Engineer: The target, a liver-like fatty acid-binding protein from Comatulida, offers a greasy, methionine-rich helix beside a loop with exposed polar groups. How does a 66-residue minibinder suit both?

Target: MANFSGKYVVQNKENVGAFLTAIGVGQAAQMMGGMMKQQLTIEHEGNGVSFTTVVGTFSLGTREFTLGETKDETLKHSNLEAKVNLHIEDNKLILTETPNEGLERIITKELLEDGNLRETSKIGDITAVSMLNRVAE

Starting binder: DLVDGLSREEFKEFLKAMKQFIEELKRKKKKLKKEGDDEELYEEVKEELEEFEKNYREYLHRYNNQ

The predicted pose of the binder on its target:
Amino acid sequence: MANFSGKYVVQNKENVGAFLTAIGVGQAAQMMGGMMKQQLTIEHEGNGVSFTTVVGTFSLGTREFTLGETKDETLKHSNLEAKVNLHIEDNKLILTETPNEGLERIITKELLEDGNLRETSKIGDITAVSMLNRVAE
Amino acid sequence: DLVDGLSREEFKEFLKAMKQFIEELKRKKKKLKKEGDDEELYEEVKEELEEFEKNYREYLHRYNNQ
Repeated sequence: MANFSGKYVVQNKENVGAFLTAIGVGQAAQMMGGMMKQQLTIEHEGNGVSFTTVVGTFSLGTREFTLGETKDETLKHSNLEAKVNLHIEDNKLILTETPNEGLERIITKELLEDGNLRETSKIGDITAVSMLNRVAE
Repeated sequence: DLVDGLSREEFKEFLKAMKQFIEELKRKKKKLKKEGDDEELYEEVKEELEEFEKNYREYLHRYNNQ
């Protein structure tokens, strides 16, 4: 099973604005985020995975998952109730968020041979891509 | 440029968000200085605040001259 643990910096965004708009992120928040360095720390041990997001000098908190377990969650920007599931297929870490009302979104982090992640985010007909470049601790 | 293509109202909302964030950075800087237990984070926050204040002044100037 691939191990996704690491600290990453978000770079090379394609069509991320359209995706963020579709999930309910306001334009001002998108612009503020674009001015700041986005970092992701993944801790992956056994079936436990956590994502900790830092934007600039501010932590946006940690999301914790057990691989394969579907759970209920209130989605942050839309405040929609949803089922969320995180699972692994080969070298891909796949997050599926299915709102009770609205479009499903799928965020896939593909572990590359160089240790970087290619993140693909899909909702409806929108596909966004980002690189998550691994950094040394 | 981040502000290119914004309506005047969208630009105003962006400036409000920047100002609010600057105030949050000021409070964070003050707290870190008072506690004195993380000088590396204090310096990072200080640098981030200086950068945002500079950018805010530049964007505010452009907004006022549209």

Analyst: Initially, binder F14, M18, F21 and F52 cover the target's M31, M32, M35 and M36, while binder K28 and E48 hydrogen-bond to its loop residue T57. All structures and effects on binding here are model predictions, untested by experiment.

Engineer: The opening round is V3→A/M18→D. V3 grazes the target's M31, and M18 lies against its M32 and M35.

Analyst: It ranks far worse, and no reliable placement emerges. Burying a charged aspartate among methionines is the likely cost, though V3→A may contribute.

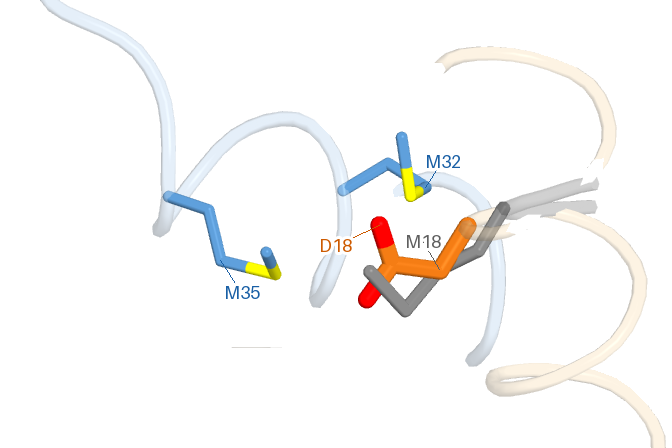
M18→D beside target M32 and M35, with the old side chain gray, the new one orange and target residues blue. Throughout, dashed lines are the polar contacts of just the one model drawn; the text counts only contacts that most of the models share.

Engineer: What about F21→Y/E51→Y? F21, in the first helix, touches target M32, M36 and F58; E51, in the second, has no lasting contact.

Analyst: The modelled interaction gets stronger, making this the current lead. Y21 keeps those partners, Y51 and binder Y59 reach target M35, and binder A17 meets target M32. Wider coverage of the methionines probably helps.

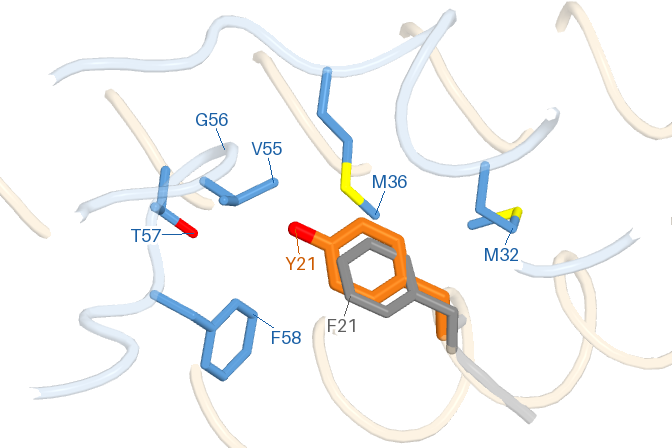
F21→Y among target M32, M36, T57 and F58.

Engineer: Next is L2→M/A17→V/L25→E. These touch the target's M35, M32 and F58, respectively.

Analyst: The predicted effect is negative. M2 adds target M31 and G34, V17 adds A28, and E25 hydrogen-bonds to T57, but binder K28 leaves F58. Carboxylate beside that aromatic ring may outweigh the gains.

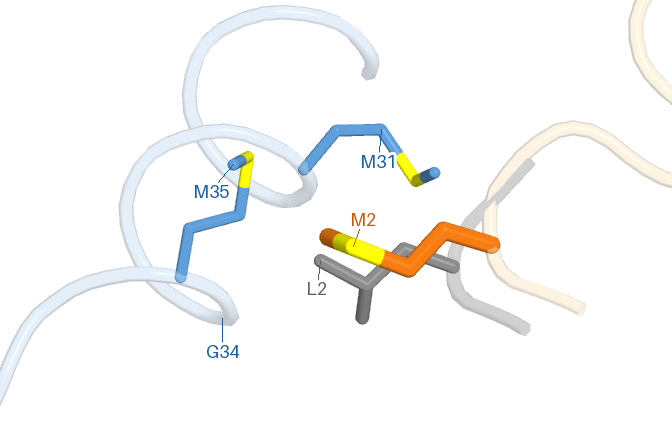
L2→M near target M31, G34 and M35.

Engineer: And F14→A/E44→A? F14 spans target M31, M32 and M35, while E44 skims T57.

Analyst: That ranks worse. A14 reaches only target A28 and M31, whereas A44 still skims T57. Removing the ring probably leaves the methionines poorly covered.

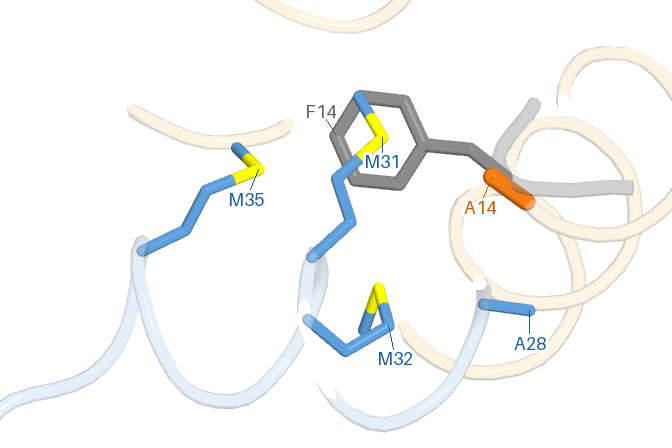
F14→A facing target A28, M31, M32 and M35.

Engineer: Take L6→F/E48→Q. L6, in the binder's opening loop, touches target M31. E48 meets G56 and hydrogen-bonds to T57's backbone and side chain.

Analyst: It is predicted to bind far more weakly. F6 retains M31, but Q48 merely rests against T57, its hydrogen bonds gone. That suggests the loop prefers a carboxylate acceptor, although F6 could also be costly.

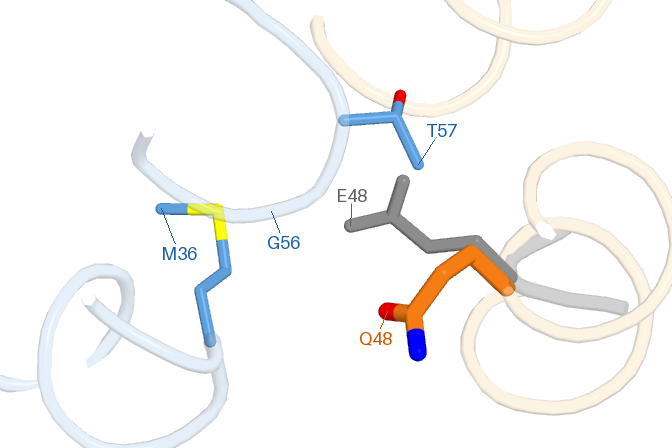
E48→Q beside target M36, G56 and T57.

Engineer: How does L2→Y/F14→H/Y51→G fare? All three original residues contact target M35, and F14 also covers M31 and M32.

Analyst: Far worse in the ranking, with no trustworthy bound arrangement. Histidine brings polarity to a greasy patch, and glycine removes a ring and can loosen a helix; either could be responsible.

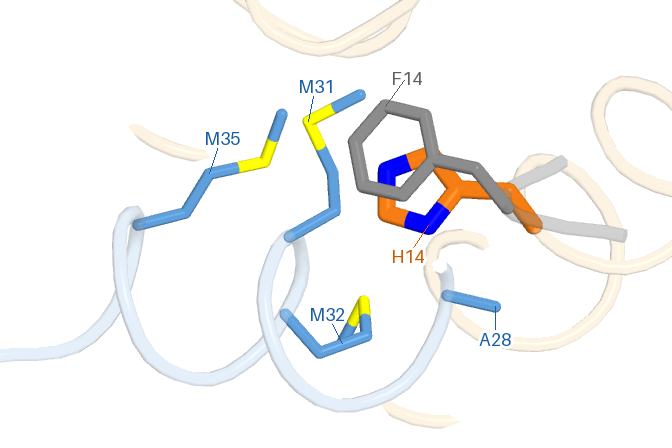
F14→H near target A28, M31, M32 and M35.

Engineer: Then V3→T/E10→D. V3 now has no persistent contact, and E10 only brushes target Q27.

Analyst: This is expected to help and becomes the current lead. T3 grazes target M31, while D10 and binder L6 settle against Q27. The shorter acid may fit this polar edge better, though neither substitution appears alone.

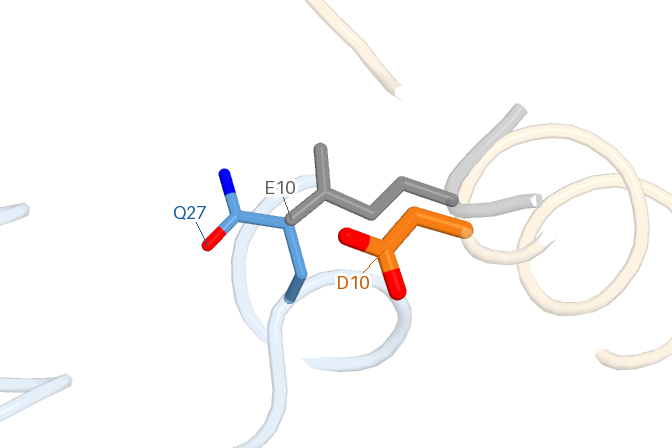
E10→D beside target Q27.

Engineer: What of L6→F/F14→A? L6 touches target Q27 and M31, and F14 still spans M31, M32 and M35.

Analyst: The modelled interaction gets much weaker. F6 keeps its partners, but A14 hardly reaches target A28 and M31. Enlarging the loop residue apparently cannot replace the ring at 14.

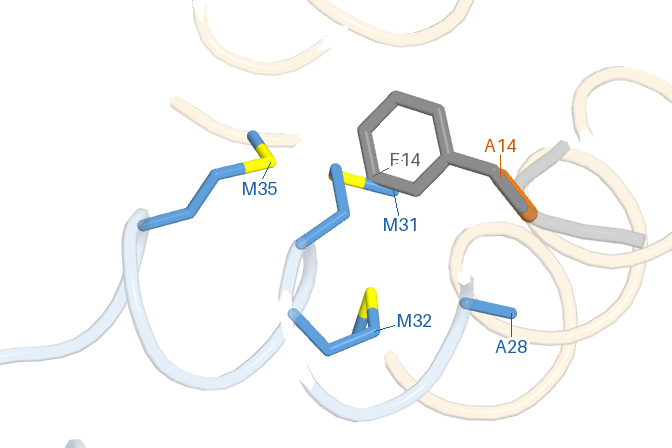
F14→A opposite target A28, M31, M32 and M35.

Engineer: Consider L6→M/D10→N/K28→M. L6 and D10 meet target Q27, L6 also M31; K28 bonds to T57's backbone and leans on F58.

Analyst: The predicted effect is strongly negative. M6 keeps its contacts and N10 gains a hydrogen bond to Q27. However, M28 touches T57 without bonding, and binder E48 loses its backbone bond too. Lysine may organize that polar network.

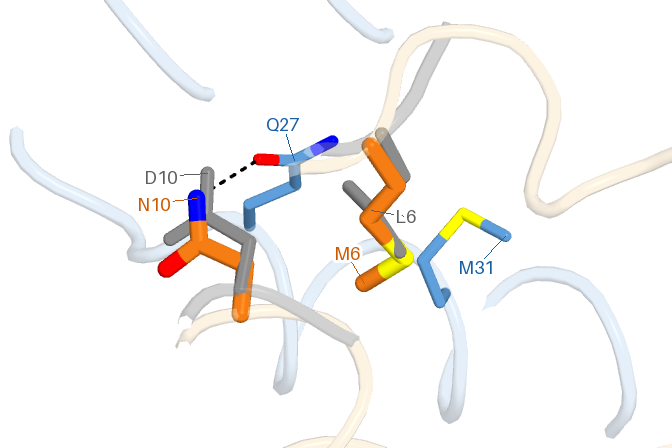
L6→M and D10→N beside target Q27 and M31.

Engineer: And L25→I/K28→R? Both original residues touch target F58, with K28 also bonding to T57's backbone.

Analyst: It ranks worse. R28 preserves those contacts and adds a bond to T57's side chain, but I25 loses F58. Isoleucine's branching near the backbone may put the ring out of reach.

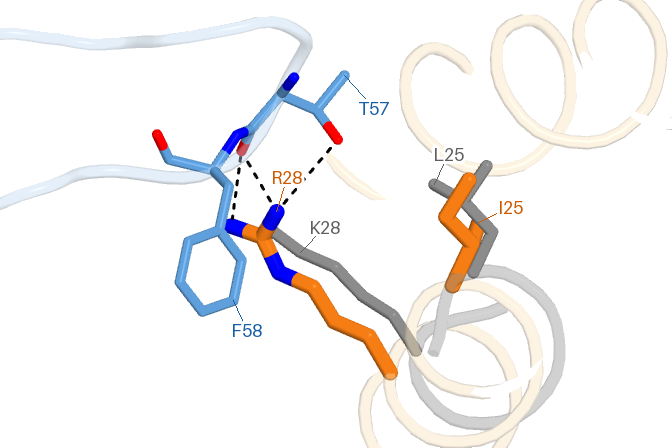
K28→R and L25→I near target T57 and F58.

Engineer: Next comes D10→E/Y21→F/E24→I. D10 touches target Q27, Y21 covers M32, M36 and F58, and E24 skims F58.

Analyst: The combination is expected to hurt. I24 engages F58 and F21 keeps the same partners, but E10 only brushes Q27, and binder A17 loses target M32. Undoing two earlier substitutions plausibly costs more than I24 offers.

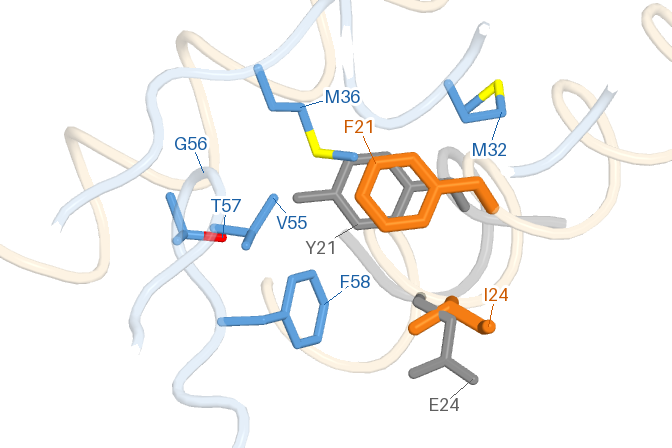
Y21→F and E24→I around target M32, M36 and F58.

Engineer: What about E13→D/Y21→R? E13 grazes target A28, and Y21 lies across M32, M36 and F58.

Analyst: The ranking is essentially unchanged, so the current lead stays. D13 still grazes A28, and R21 retains all of tyrosine's partners. Arginine's long chain and flat tip may stand in for a ring.

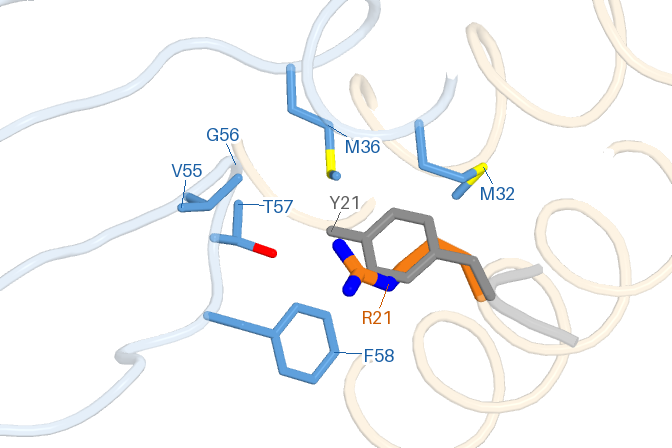
Y21→R among target M32, M36, T57 and F58.

Engineer: Now E13→F/K28→E. E13 has only that faint contact with target A28, while K28 holds T57's backbone and touches F58.

Analyst: It is predicted to bind much more weakly. F13 gains nothing, E28 loses steady contact, and binder L25 leaves F58. Glutamate cannot donate lysine's hydrogen bond and may repel binder E48.

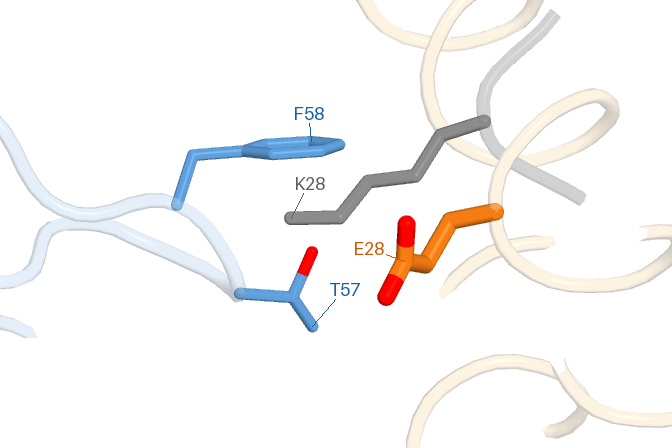
K28→E near target T57 and F58.

Engineer: How about Y21→F/F52→L? Both original rings touch target M32 and M36; Y21 also reaches F58, and F52 reaches M35.

Analyst: That ranks far worse. F21 keeps its partners, but L52 loses M36 and scarcely meets M32 and M35. Leucine seems too small here, though the missing hydroxyl at 21 may also matter.

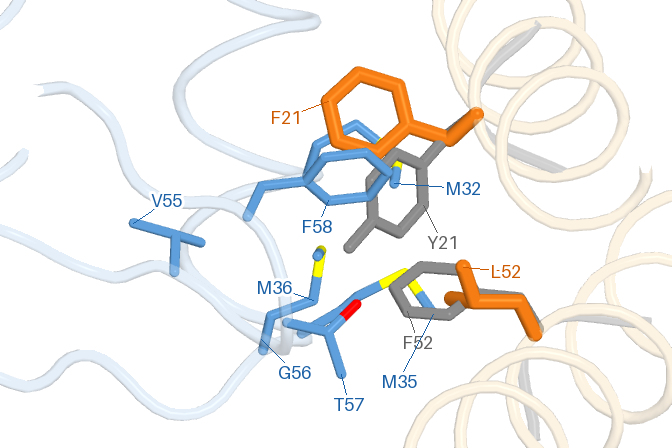
Y21→F and F52→L around target M32, M35, M36 and F58.

Engineer: Take L6→T/A17→L/E23→R. L6 touches target Q27 and M31, A17 touches M32, and E23 has no regular partner.

Analyst: The predicted effect is positive, giving a new current lead. T6 retains only M31, and R23 stays off the interface. L17 spans target A28 and M32, and binder E13 closes on A28. Leucine may fill spare room, but valine reached A28 in a losing round, so credit remains uncertain.

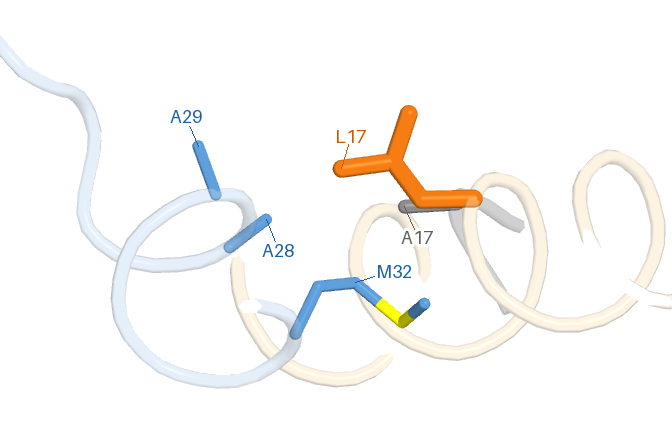
A17→L beside target A28, A29 and M32.

Engineer: And T6→R/L17→H? T6 contacts target M31, and L17 covers A28 and M32.

Analyst: This is expected to hurt badly. R6 keeps M31 and hydrogen-bonds to target Q27, but H17 loses A28. A polar ring probably suits that nonpolar surface poorly.

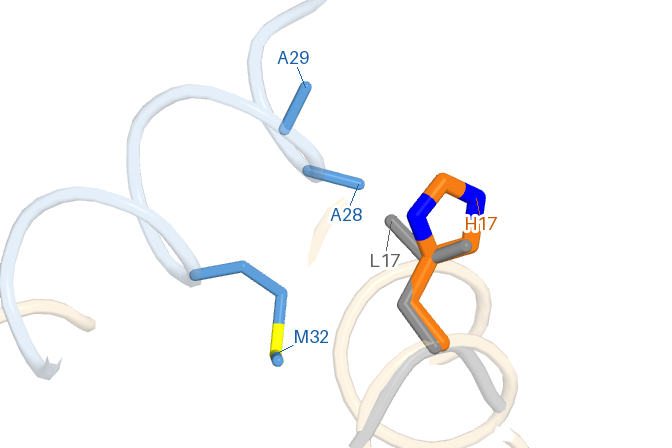
L17→H beside target A28, A29 and M32.

Engineer: Which design comes out best overall?

Analyst: The one carrying V3→T/L6→T/E10→D/A17→L/F21→Y/E23→R/E51→Y. It ranks far better than the start, with a confidently predicted interface.

Final binder: DLTDGTSREDFKEFLKLMKQYIRELKRKKKKLKKEGDDEELYEEVKEELEYFEKNYREYLHRYNNQ

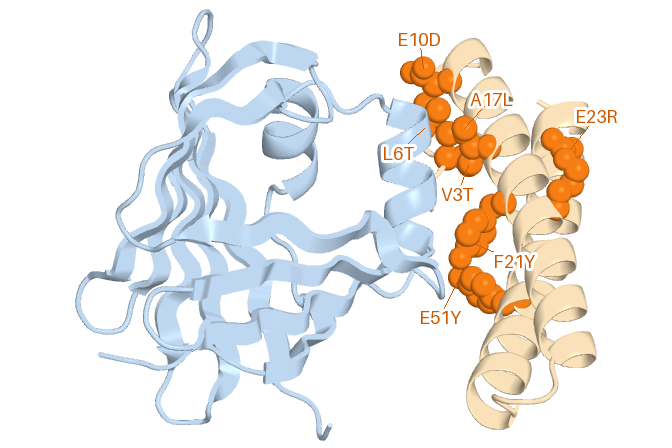
The final complex, with the target pale blue, the binder pale orange and substituted side chains as orange spheres.

Engineer: So what does this target want?

Analyst: The predictions favor broad nonpolar coverage of its methionines: binder F14 and F52, supported by M18, L17 and Y51. Position 21 suits tyrosine and appears to tolerate arginine. By the target's loop, they favor L25 against F58, and a donor and acceptor, K28 and E48, bonding to T57. Short D10 suits the edge at target Q27.

They disfavor shrinking the rings at 14 or 52, putting polar groups at 14, 17 or 18, and breaking the T57 bonds. An extra hydrogen bond does not reliably repay lost packing. Because substitutions come in groups, each single-position preference remains an inference.